Engineer: The target is a RusA family crossover junction endodeoxyribonuclease from Cyanophyceae: MLPCEFILPGRPVSFQTKDQSKLHAWMAMVQKVATQSWEGDRPYDDYVRLKLTYYFDAPSGKEDSVPDSDNIIKPVRAALVGVIFEHDYLASDVISRRKNLNGSFRVRGMSPILAAGFIQGVEFVHVRIEYAPDPADLS

The starting nanobody is: QLQLVESGGGLVQAGGSMRLSCAASRNIDYMIVGWHRQAPGKQRELVAKIDSGGPDYADSVKGRFTISRDNTKNTVYLQMNSLKVEDTAVYYCAAIDKEEERFYWGQGTQVTVSS

Computed backbone of the complex, before any changes:
């Protein structure tokens, strides 16, 4: 059922990494968590919006040391194919953000799942899959 | 907003005890409150948390540390017994206010366990 929401612990692996075993381990973990979170009998077969927020932990002035928002999309989306949605093209509406976990902050729409992520105090990726926006509303 | 102030850190011999306090500027009884620590050269880790379902602990501190709260004083405590050199770290209090949708950190208090 959509929406589907979960936490991926740890630092996401960029699809540009030279360490392919690390990338495959990351994608396997993504698939495992998604499988545990997905309540449907089969992957969703229509368009979705994929929302990723990487809550990273970096000292002030060191924010460029973590994976960029665009580089984390592909491994995560690929790992969700055949689990949450049937094909990667169904998740072509993507919002990917990164936010530094350091300091105090407000998070509008903080779900119980997201709160559980924050209290761990280490970096993680928050994933939310929703129905796609109305195709007649291209704003 | 919410201010969190940790206190009670200092120097202690191995095997000793110490109690940390996280004093809040307002009521925190509905919040998730955690104690975290960061040792030199290591990643920060959650050592204990408390919410409406009660306390929860990291395996490394179970049986030695106790988290509790006193809602009349807006304070959360971490009682640390049987301290080890490995417990040396800066200890941070954190809180999640689910009603205001905010996450708060304290500034930390140093705990040093000498052999």
């Amino acid at each position: 059922m959509l929406p589907c929401e979960f936490i991926l612990p740890g630092r996401p692996v960029s699809f540009q990494t030279k360490d392919q075993s690390k990338l495959h381990a990351w994608m396997a973990m993504v698939q495992k968590v998604a499988t545990q979170s997905w309540e449907g009998d089969r992957p969703y077969d229509d368009y979705v919006r994929l929302k990723l927020t990487y809550y990273f932990d970096a000292p002030s002035g060191k924010e460029d040391s973590v994976p960029d928002s665009d580089n984390i999309i592909k491994p995560v989306r690929a790992a969700l194919v055949g689990v949450i949605f049937e094909h990667d093209y169904l998740a072509s509406d993507v919002i990917s953000r990164r936010k530094n976990l350091n300091g105090s902050f407000r998070v509008r729409g903080m779900s119980p799942i997201l709160a559980a992520g924050f209290i761990q105090g280490v970096e993680f990726v928050h994933v939310r899959i929703e129905y796609a926006p109305d195709p007649a509303d291209l704003s | 907003q919410l201010q969190l102030v940790e206190s009670g850190g200092g120097l202690v011999q191995a095997g000793g005890s110490m109690r940390l306090s996280c004093a809040a500027s307002r009521n925190i009884d509905y919040m998730i409150v955690g104690w975290h620590r960061q040792a030199p050269g290591k990643q920060r880790e959650l050592v204990a948390k408390i919410d409406s379902g009660g306390p929860d602990y990291a395996d490394s501190v179970k049986g030695r540390f106790t988290i509790s709260r006193d809602n009349t004083k807006n304070t959360v405590y971490l009682q640390m017994n049987s301290l080890k050199v490995e417990d040396t770290a800066v200890y941070y209090c954190a809180a999640i206010d689910k009603e205001e949708e905010r996450f708060y950190w304290g500034q930390g208090t140093q705990v040093t366990v000498s052999s």

Where do they meet?

Analyst: Numbered sequentially along each chain, the nanobody's CDR3 runs beside target F105 to M110, while its I32, H36, K49 and I96 gather around target I119, on a helix. All structures and outcomes here are computed predictions, untested by experiment.

Engineer: Tell me if G34E, in CDR1, compromises binding.

Analyst: Yes, predicted binding is severely compromised relative to the start, our reference. G34 only grazes target I119, and the mutant has no reliable pose. There may be no room for a charged side chain.

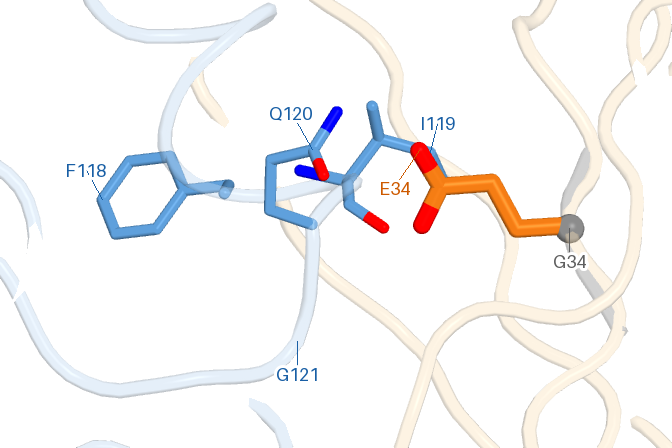
G34E overlaid on the earlier pose near target F118 to G121, with the old side chain gray, the new orange and target residues blue. In every panel, a dashed line is a polar contact in that particular model; the discussion ignores those that don't recur across predictions.

Engineer: Is R102Y, in CDR3, a stronger or weaker binder than the reference?

Analyst: Stronger in prediction, so it becomes the reference. R102 sits against the similarly charged target R106. Tyrosine keeps that contact and adds target S104 and F105, probably replacing repulsion with aromatic packing.

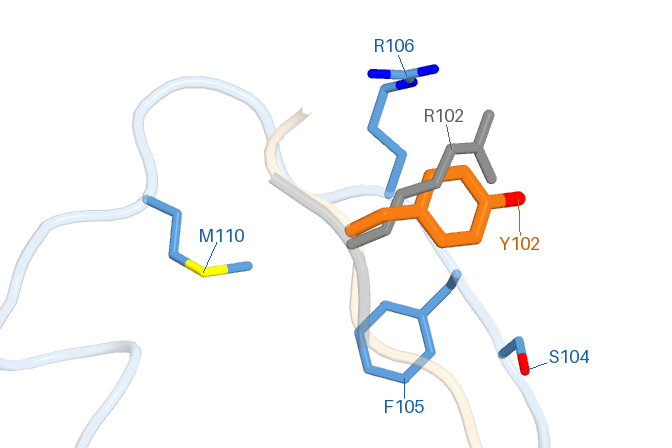
R102Y beside target S104, F105 and R106.

Engineer: Should K98M+E101D be considered a downgrade?

Analyst: No, a predicted upgrade, and the new reference. K98 touches only target A115, whereas methionine also reaches M110, S111 and P112, a largely nonpolar patch. D101 keeps the hydrogen bonds to the target backbone at V107, G109 and M110, and binder E100 gains a salt bridge to target R106. Neither substitution can be credited alone.

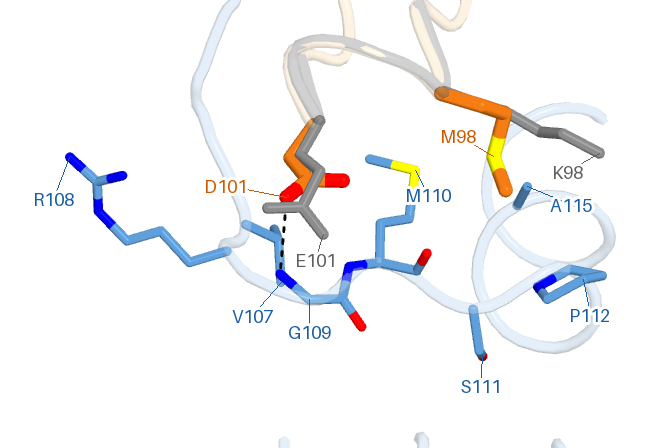
K98M+E101D with target V107 to P112 and A115.

Engineer: Does I96F+D101V compromise recognition of the target?

Analyst: Yes, modelled recognition suffers badly, leaving no trustworthy pose. Phenylalanine may overfill I96's place among target M110, A115, F118 and I119, while valine cannot make aspartate's side-chain hydrogen bonds. Either could be responsible.

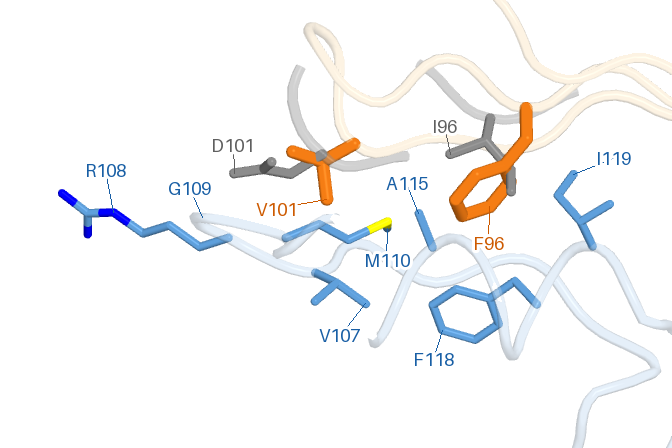
I96F+D101V with target V107 to M110, A115, F118 and I119.

Engineer: Tell me if M98L+D101Q compromises binding.

Analyst: Yes, predicted binding is weaker. Leucine loses methionine's reach to target S111 and P112. Glutamine keeps the hydrogen bonds but rests only against target R108, so thinner packing at either position may be the cost.

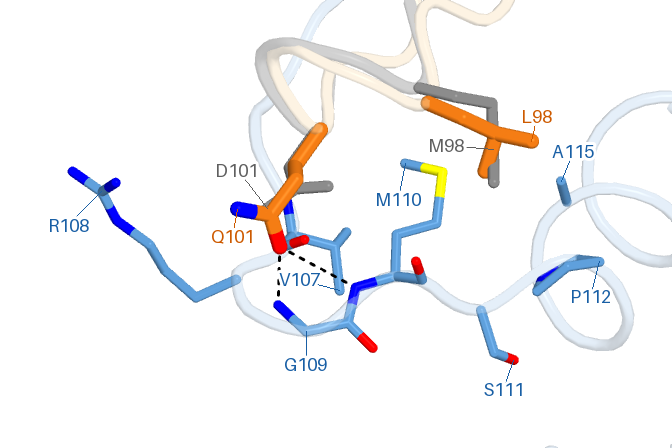
M98L+D101Q with target V107 to P112 and A115.

Engineer: Is A94T+Y102F stronger or weaker?

Analyst: Neither, it is predicted about on par, and the reference stays. Binder position 94 makes no lasting target contact either way. Phenylalanine still lies against target F105 and R106, suggesting that tyrosine's hydroxyl is dispensable.

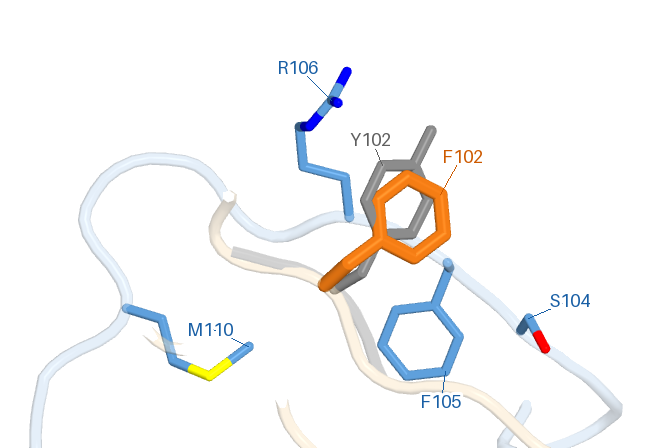
Y102F beside target S104, F105 and R106.

Engineer: Would E100D+F103I count as a downgrade?

Analyst: No, essentially a lateral move in the predictions, and it is not kept. The shorter D100 loses the salt bridge to target R106. I103 retains the backbone pairing with target F105 and contact with F118, trading target L101 for M110.

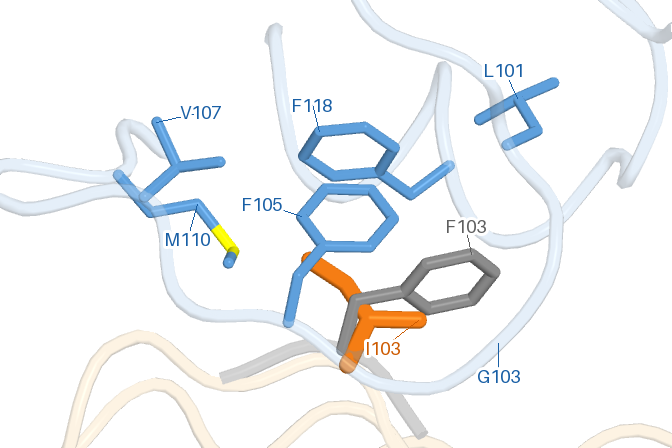
F103I among target L101, F105, M110 and F118.

Engineer: Does I96M compromise recognition?

Analyst: Yes, computed recognition falls sharply. Methionine keeps target M110, A115 and F118, but both it and binder K49 lose target I119. Binder R44 also loses its links to target D57 and N102. A compact, branched side chain seems to fit better.

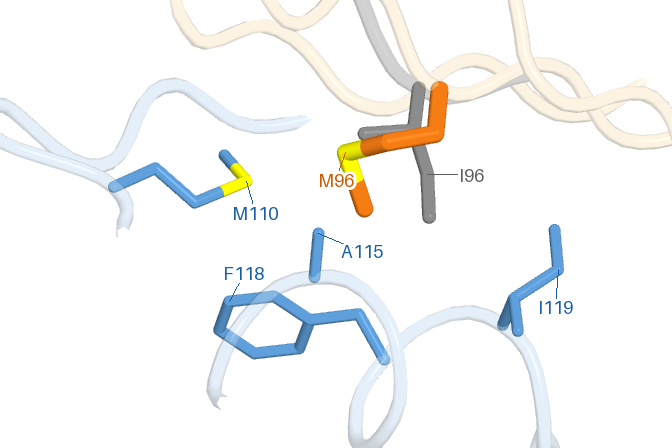
I96M among target M110, A115, F118 and I119.

Engineer: Tell me if M98I+D101E compromises binding.

Analyst: Yes, binding is expected to weaken. Of methionine's patch, isoleucine touches only target A115. Glutamate preserves the hydrogen bonds but no longer nestles against target V107 and G109. Their effects cannot be separated here.

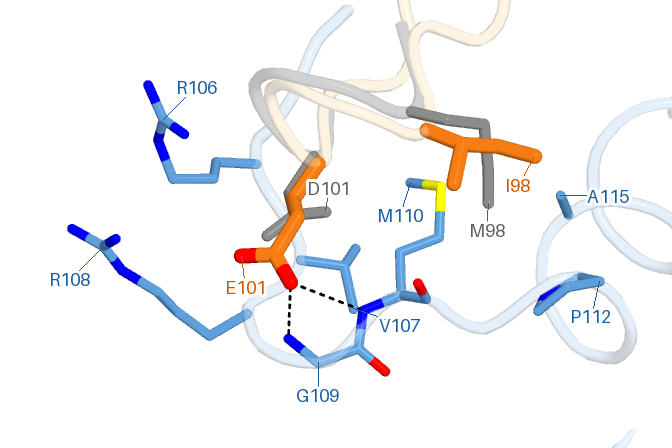
M98I+D101E with target R106 to M110, P112 and A115.

Engineer: Is D101N stronger or weaker than the reference?

Analyst: Far weaker, as modelled. Asparagine is about aspartate's size, yet loses the hydrogen bond to target G109 and packs only against M110. That loop's backbone amides probably prefer a negatively charged acceptor.

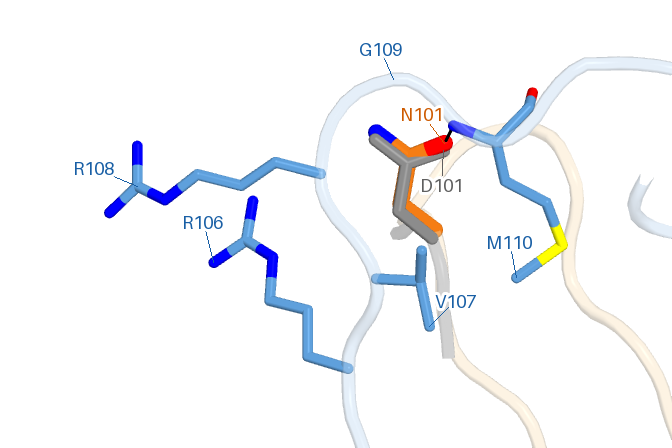
D101N beside target R106 to M110.

Engineer: Should we consider I96V+D101E a downgrade?

Analyst: No, a predicted upgrade, which becomes the reference. Valine gives up target F118 but holds M110, A115 and I119. Glutamate keeps the loop hydrogen bonds and now forms a salt bridge with target R108. That may help, but the bridge is absent in M98I+D101E, and neither substitution is isolated.

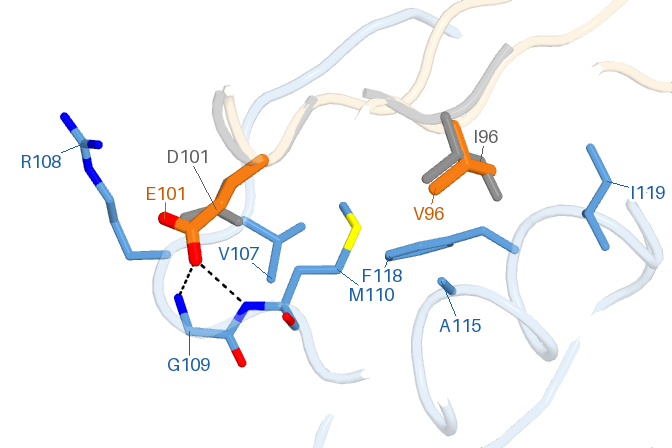
I96V+D101E with target V107 to M110, A115, F118 and I119.

Engineer: Does V96R compromise recognition?

Analyst: Yes, predicted recognition is far worse, and the mutant cannot be placed with confidence. Arginine presumably forces bulk and charge into valine's hydrophobic seat among target M110, A115 and I119.

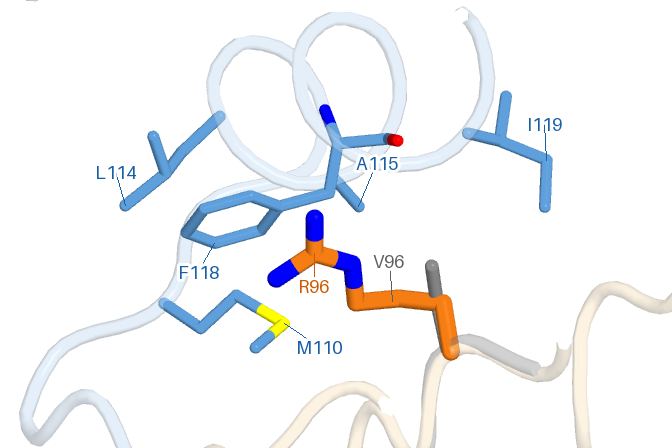
V96R overlaid on the earlier pose near target M110, A115, F118 and I119.

Engineer: Tell me if V96I+Y102R compromises binding.

Analyst: Yes, modelled binding drops steeply. Isoleucine regains target F118, but arginine loses target F105 and again brings positive charge beside R106. The earlier R102Y result makes arginine the likelier cause.

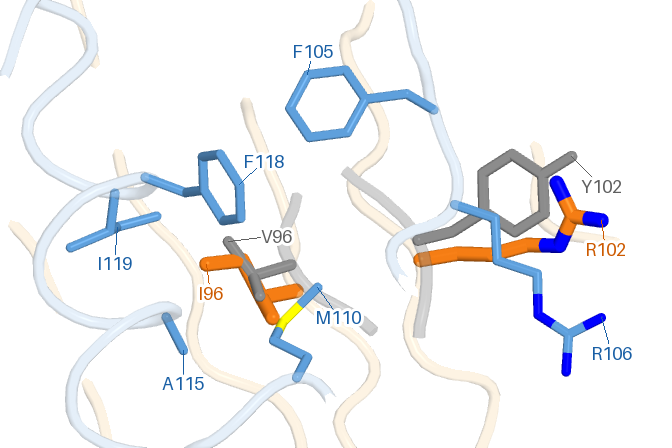
V96I+Y102R with target F105, R106, F118 and I119.

Engineer: Is D29E+F103L stronger or weaker?

Analyst: Neither, predicted binding is comparable, so the reference stands. Position 29, in CDR1, has no persistent target contact. Leucine loses target L101 but keeps F105 and F118, again suggesting that binder position 103 needs no ring.

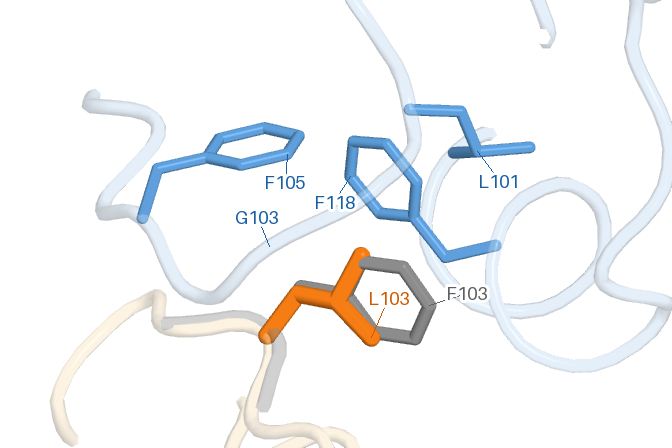
F103L among target L101, G103, F105 and F118.

Engineer: Is V96I+Y102W a downgrade?

Analyst: No, it is computed to be a sideways step and is not kept. Isoleucine regains target F118, and tryptophan covers target S104 as well as F105 and R106. I96 thus appears acceptable alongside an aromatic residue at 102.

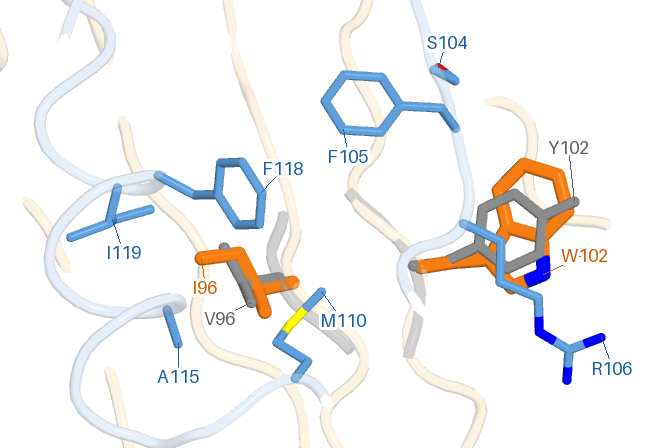
V96I+Y102W with target S104 to R106, F118 and I119.

Engineer: Which design is best overall?

Analyst: The one carrying I96V+K98M+R102Y, with position 101 back at its original glutamate. It has a confidently modelled interface and is predicted to bind far better than the start: QLQLVESGGGLVQAGGSMRLSCAASRNIDYMIVGWHRQAPGKQRELVAKIDSGGPDYADSVKGRFTISRDNTKNTVYLQMNSLKVEDTAVYYCAAVDMEEEYFYWGQGTQVTVSS

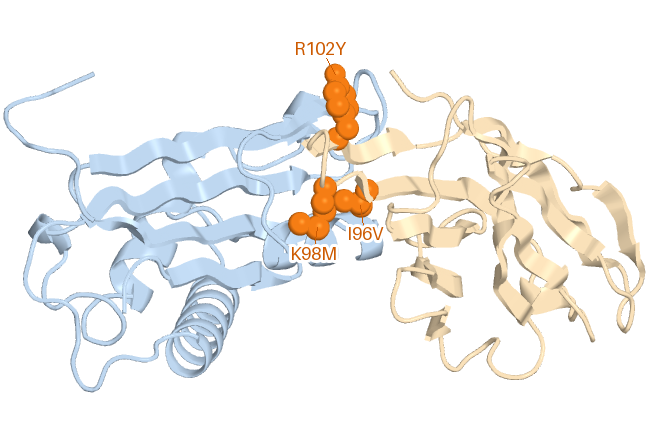
The final complex, target pale blue and binder pale orange, with the side chains from I96V+K98M+R102Y as orange spheres.

Engineer: What does this target want from a binder?

Analyst: The predictions favor a CDR3 that pairs with the backbone of target F105 and V107, supported by framework H36, R44 and W105. They prefer valine or isoleucine at 96 against the target helix, methionine at 98 reaching target P112, an acidic residue at 101 for the loop at target G109 and M110, an aromatic at 102 beside target R106, and a hydrophobic residue at 103. They disfavor glutamate at 34, long or bulky side chains at 96, neutral replacements at 101 and arginine at 102.